# Fitting a helical minibinder to a DUF4783 domain

A binding site that mixes greasy and polar groups poses a chemical problem: covering its hydrocarbon is favorable, but any polar group covered along with it loses water and needs a new partner. The target here, a DUF4783 domain-containing protein from Emticicia, offered such a site, with tyrosines, aliphatic side chains and charged residues spread across a face of β-strands and an adjoining helical segment.

Target sequence: MKYLMSAIVFIFLTSATRPNDDDSKRSREDNELADRIRMSFRGGNPRMLASCLNQHVELVIDSEKIDFQKISAQQAEQIFKSFFQKNPPLAFQYVYQGASNADLRYSVGTYRSRNKDFLVYILVRRADANKYVIDTIQFREG

Starting 70-residue binder: MSEEEIEKIFKHFKYFLEMIFKKNPNIEEGLKALQEIIEFLKKNIGDPELVEKLKKEGIKLAFEYFSKKQ

Modelled complex:
Amino acid sequence: MKYLMSAIVFIFLTSATRPNDDDSKRSREDNELADRIRMSFRGGNPRMLASCLNQHVELVIDSEKIDFQKISAQQAEQIFKSFFQKNPPLAFQYVYQGASNADLRYSVGTYRSRNKDFLVYILVRRADANKYVIDTIQFREG
Amino acid sequence: MSEEEIEKIFKHFKYFLEMIFKKNPNIEEGLKALQEIIEFLKKNIGDPELVEKLKKEGIKLAFEYFSKKQ
């Protein structure tokens, strides 16, 4: 059963074709991380996705009953490898990108796969003046 | 829209907000993030009654979350 409606909160970007809510004040490094994440999903590339992580991250995959408050990027890479093998990519797109302050960025994306579809919730933290990393990533079957 | 579909929307909204609130130091920062999300939804969803319900639920969740915070 698809759920179009679980995505309705975030889907209506397609009528405008791009989010205009993106803050033009975001740094180039922040945008480069967002693009790297997108490419990682579109290619199903666990190493590339893991390279975007903080040393330790919160990782949730609800369909697998995975809920780690703190896991190493190396351990997360192995989980991403299994996830992409089970759910080979068809598409990924951001449906929301926003921030509450300079240090934290919140994103929601849709990941379509040959098996299941997921909403991907991503929290990015500024690690230093020129470096952003994923602090939390959650995959929720959607 | 069915009640089941509305419940799924609210569940996903709650998951997202809880992630945001967990990483923010206080209710003021949490509500700032919520406000940005609600403004995005107003622009992108053609159902103002749903957006208003989501706004009310988000505010309730913020107060509940930060009142429990250790």

All structures and binding effects were predicted by computer, and none was measured. Each mutant was made from, and compared with, the template, meaning the best design up to that point. Mutations always refer to the binder.

## 1. E36D+I37F

With E36D+I37F, predicted binding weakened. In binder helix 2, E36 had hydrogen-bonded to the backbone of target A99, whereas the shorter D36 bonded to target Y96. F37 kept the isoleucine's contact with Y96 and also reached target F12, while binder I45 met target I11. The added contacts did not make a better design, and neither mutation could be blamed individually. Both were dropped.

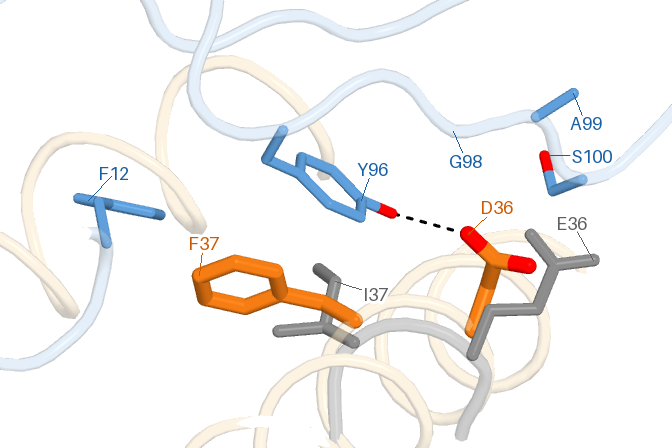
E36D+I37F near target F12, Y96 and A99, with old side chains in gray, new ones in orange and target residues in blue. Each close-up shows one of several predicted models, with close polar atoms joined by dashes; some don't hold up in repeat predictions, and the text doesn't count them.

## 2. Y15N+F16M

When Y15N+F16M was present, the binder's predicted hold loosened sharply. In helix 1, Y15 had rested against target Y121 and R140, and F16 against target Y96, Y106 and V108. The mutant could not be placed reliably on the target. Removing neighboring rings plausibly stripped away too much flat packing surface, although their separate contributions were unknown. The template was retained.

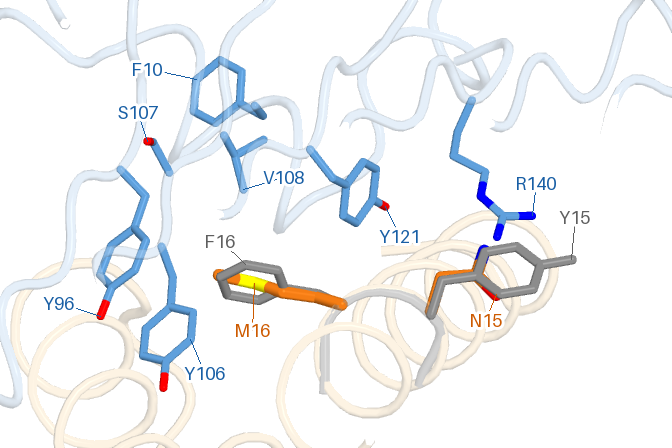
Y15N+F16M near target Y96, Y106, V108, Y121 and R140.

## 3. N26S

After N26S, the binder was predicted to bind about as before. Neither asparagine nor serine at this loop position made lasting contact with the target. Elsewhere, binder K22 gained a hydrogen bond to target Q69 and binder I45 met target I11, while binder E36 lost its bond to target A99. These shifts brought no net benefit, and N26 stayed.

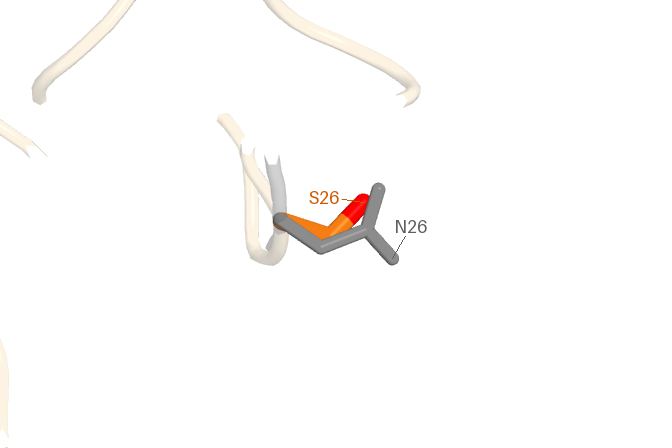
N26S, with no target residue near enough to draw.

## 4. E29I

Owing to E29I, the modelled complex weakened. E29, in helix 2, had only grazed target S100 and N101, whereas isoleucine settled against S100. Binder K8 also met target L4, but binder E36 lost its bond to the target backbone. A greasy side chain was probably a poor exchange for a well-hydrated carboxylate beside this polar patch. The mutation was discarded.

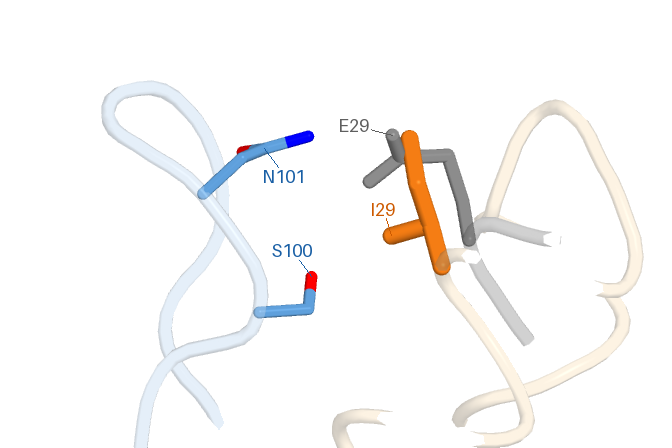
E29I beside target S100 and N101.

## 5. K8E+I20T

With K8E+I20T, predicted binding weakened greatly, and no dependable bound arrangement emerged. Both positions lay in helix 1, where K8 had no persistent partner and I20 leaned on target Y106. Threonine is smaller and more polar than isoleucine, so poorer coverage of that ring was a plausible cause. The charge reversal at position 8 could also have mattered. Neither mutation was kept.

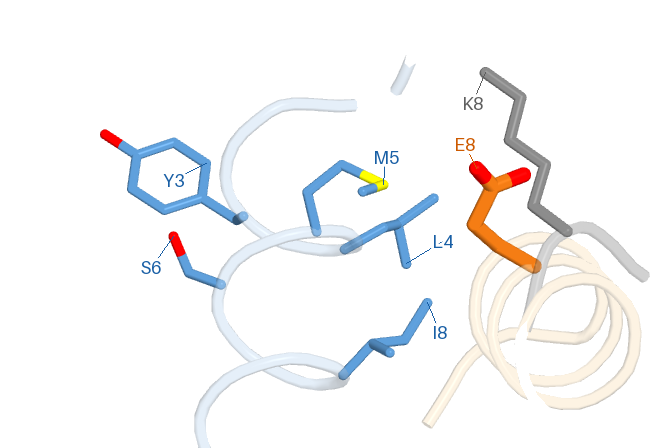
K8E near target Y3, L4, M5, S6 and I8.

## 6. E36L

Once E36L was present, the binder's predicted hold loosened drastically. Leucine could not reproduce the glutamate's hydrogen bond to the backbone of target A99, and the mutant's placement became uncertain. Yet mutant 3 had lost that same bond without penalty. The likelier problem was therefore the replacement of a charged group with hydrocarbon beside polar target atoms. E36 remained.

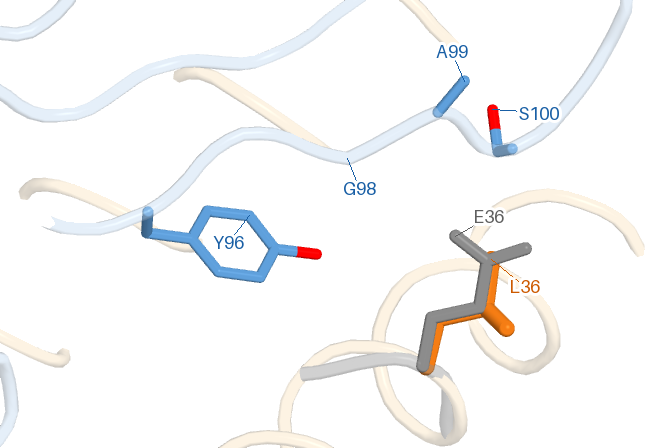
E36L, with the mutant laid onto the earlier design's pose, near target Y96, G98, A99 and S100.

## 7. Y65V

After Y65V, the binder was predicted to bind more tightly. Position 65, in helix 3, stayed clear of the target with either side chain. The one change at the interface was that binder K23 no longer sat close to the similarly charged target R125. Relief of that repulsion may have helped, but the contacts did not explain how a remote mutation brought it about. Y65V entered the template.

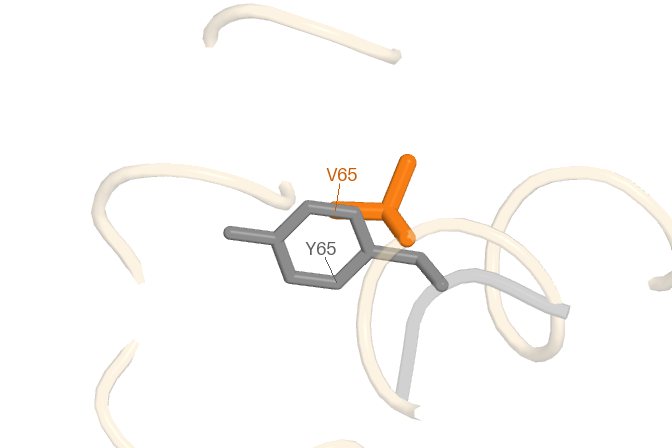
Y65V, with no target residue close enough to be shown.

## 8. E29D

Despite E29D, the modelled complex stayed about as strong as before. Where glutamate had skimmed target S100 and N101, aspartate hydrogen-bonded to N101. Binder H12 gained contacts with target I8 and R140, while binder N24 lost its bond to target Y106. Set beside E29I, this suggested that a polar, acidic character mattered more here than side-chain length. The template kept E29.

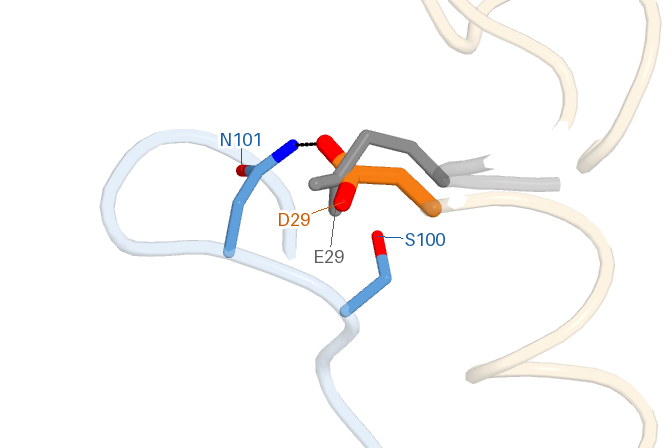
E29D next to target S100 and N101.

## 9. Y15Q+I37F

With Y15Q+I37F, predicted binding improved. Q15 lay against target Y121 and R140 much as the tyrosine had, showing that this contact did not need a ring. F37 touched target F12 as well as Y96, offering a broader aromatic surface than isoleucine. However, I37F had also been part of the weaker mutant 1, so its effect may have depended on context, and neither mutation could take the credit alone. Both were carried forward.

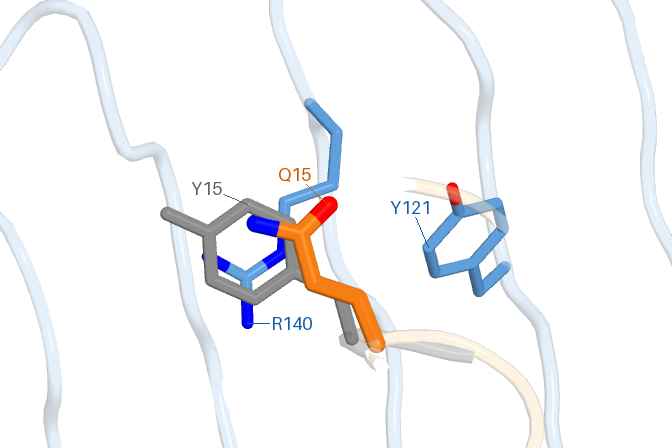
Y15Q against target Y121 and R140.

## 10. N26S

When N26S was introduced into the updated template, the binder's predicted hold was essentially unchanged. Again, neither side chain engaged the target. Similar results in different backgrounds suggested that this loop position accepted either small polar residue. The mutation was not adopted.

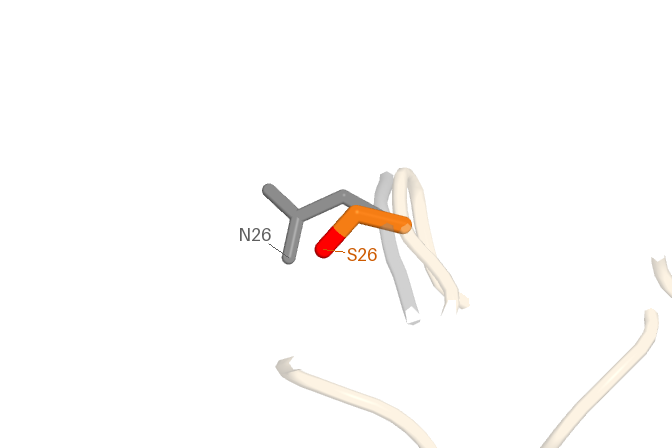
N26S, with no target residue within drawing range.

## 11. F16R+I45L

After F16R+I45L, the binder was predicted to bind far more loosely. F16 had nestled among target Y96, Y106, S107, V108 and Y121, and the loop residue I45 had touched target I11. The mutant adopted a different pose, in which neither R16 nor L45 held a stable contact. Burying a charge in a largely hydrophobic site is costly, making arginine the likelier culprit, though it was not tested alone. Both mutations were dropped.

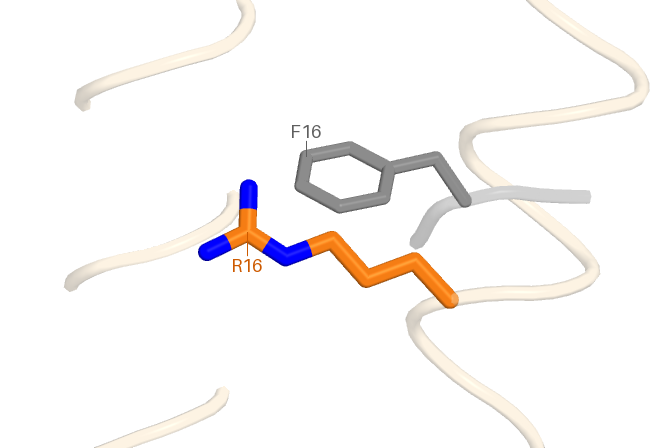
F16R, with the old binder laid onto the new pose and no target residue near enough to draw.

## 12. N24V

Owing to N24V, the modelled complex strengthened. The loop asparagine had hydrogen-bonded to target Y106, whereas valine rested against target L104. Binder E36 also lost its bond to the backbone of target A99. An interfacial hydrogen bond largely replaces one made with water, so a small nonpolar group beside a leucine may have been the better bargain. N24V joined the template.

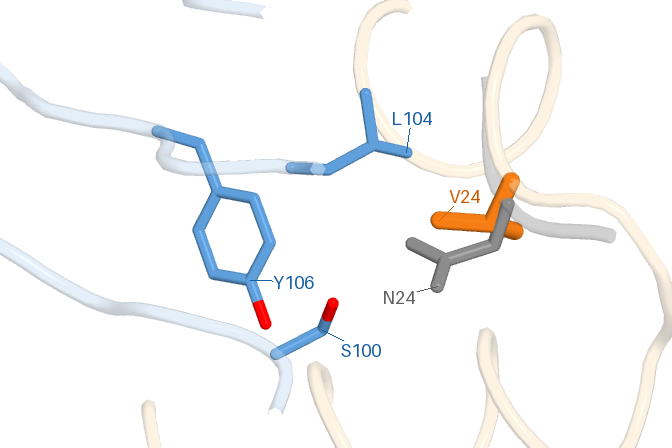
N24V among target S100, L104 and Y106.

## 13. E36D

With E36D, predicted binding held steady. By this stage E36 only brushed target Y96, A99 and Y106, and D36 similarly brushed Y96 and A99. Binder I9 lost contact with target I11. Aspartate preserved the charge that leucine had removed, which might explain why it was tolerated. Because the template had changed, this did not settle what had weakened mutant 1. E36 was retained.

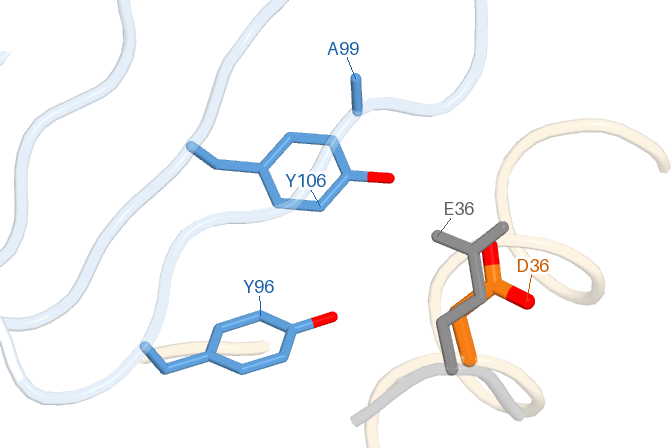
E36D near target Y96, A99 and Y106.

## 14. H12M+N44Q

When H12M+N44Q was present, the binder's predicted hold stayed much the same. In helix 1, H12 had touched target I8 and L119 and hydrogen-bonded to Y121. M12 gave up the hydrogen bonding and lay against target F12, L119 and Y121. In helix 2, N44 had touched target S15, whereas Q44 met I11 and bonded to T14. Binder L41 also reached target F12. Gains and losses may have balanced, and the template was unchanged.

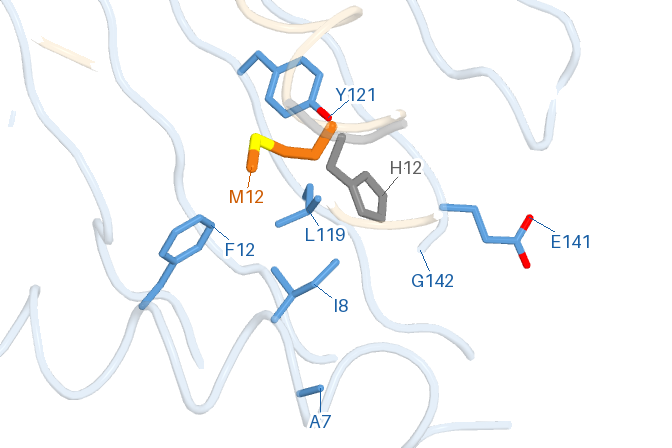
H12M near target I8, F12, L119 and Y121.

## 15. F16L+K23L

After F16L+K23L, the binder was predicted to bind much more loosely, and its position on the target could not be established. Leucine at 16 offered less surface than the ring that had lain among the target's tyrosines. Leucine at 23 could not replace the lysine, also in helix 1, that had formed salt bridges with target E58 and D135 while resting on L123. Either loss could have been responsible, and neither mutation was kept.

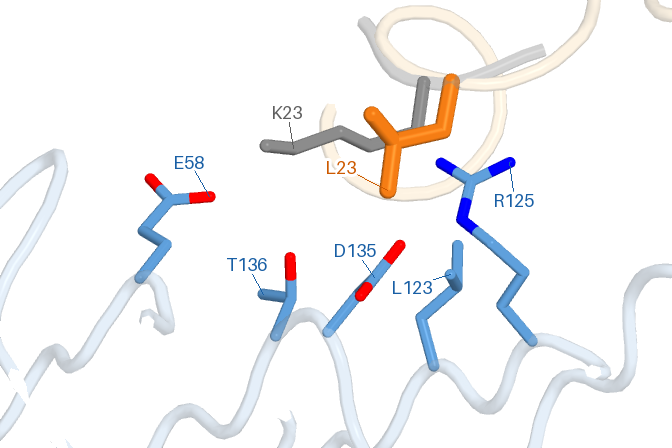
K23L near target E58, L123, R125 and D135.

## 16. Q15L+V24A

Despite Q15L+V24A, the modelled complex kept roughly its former strength. L15 still touched target Y121 and R140 but lacked the glutamine's hydrogen bond to Y121. A24 only grazed target L104 and Y106. Binder K22 gained a salt bridge to target E58, and binder E36 touched target G98 and bonded again to A99, while binder I9 and H12 lost contacts with the target helix. Compensation was possible, but close packing against L104 did not appear essential. The template stayed.

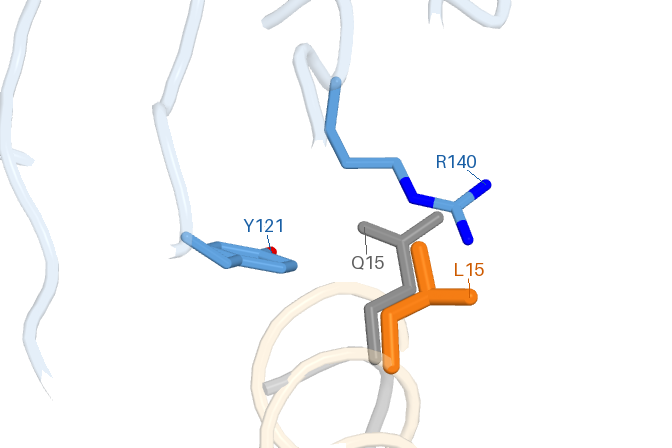
Q15L beside target Y121 and R140.

## 17. E4K+Q15L

With E4K+Q15L, predicted binding was little changed. Position 4, in helix 1, made no lasting target contact with either charge. L15 touched target R140 but lost the glutamine's packing and hydrogen bond with target Y121. Together with mutant 16, this suggested that the bond was dispensable. Neither mutation was adopted.

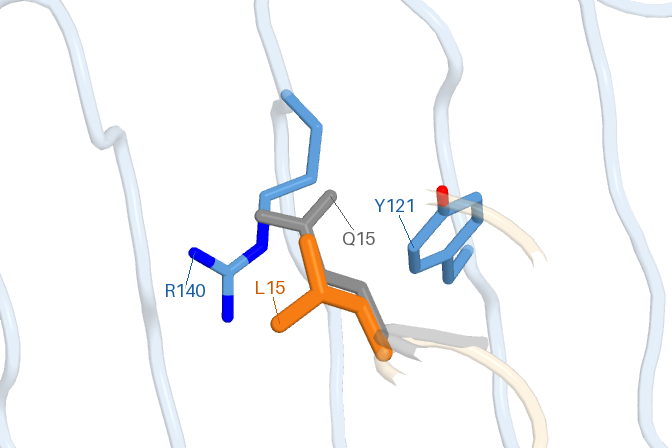
Q15L alongside target Y121 and R140.

## 18. N44H

When N44H was present, the binder's predicted hold remained about the same. Histidine touched target S15 just as asparagine had, while binder I9 met target I8 and binder K23 added packing against target D135. This helix 2 position seemed to accept polar side chains of different shapes. N44 stayed.

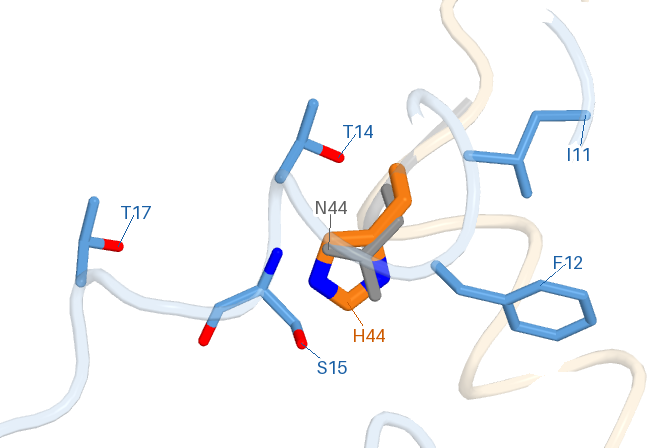
N44H near target I11, F12, T14, S15 and T17.

## The final design

The best design was mutant 12, carrying Y15Q+N24V+I37F+Y65V. It was predicted to bind far better than the starting design, and its interface was modelled with confidence.

Final sequence: MSEEEIEKIFKHFKQFLEMIFKKVPNIEEGLKALQEFIEFLKKNIGDPELVEKLKKEGIKLAFEVFSKKQ

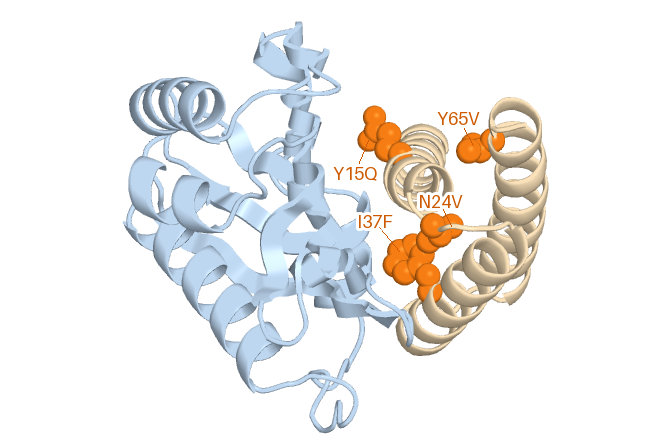
The whole final complex, with the target in pale blue, the binder in pale orange and side chains that differ from the start as orange spheres.

## What this target wants from a binder

The predictions favored a hydrophobic center on the target's strands. Binder F16 lay among target Y96, Y106, V108 and Y121, binder M19 covered target Y121, I122, L123, T136 and Q138, and binder I20 and A33 met target Y106. From helix 2, the rings of F37 and F40 flanked target Y96. Every mutant that replaced F16 or I20 fared far worse, although each carried another mutation, so the cautious choice was to keep an aromatic ring at 16 and a hydrophobic side chain at 20.

Around that center, the models favored matching the local chemistry: a lysine at binder position 23 for target E58 and D135, a small nonpolar residue at 24 beside target L104, and acidic residues at 29 and 36 near the target's A99 to N101 stretch. Binder positions 12, 15 and 44 were more forgiving, accepting histidine or methionine, glutamine or leucine, and several polar residues, respectively. Away from the interface, valine was preferred to tyrosine at 65 for reasons that remained unclear.

The predictions argued against greasy replacements at 29 and 36, against shrinking or charging the side chain at 16, and against assuming that an extra contact would mean tighter binding.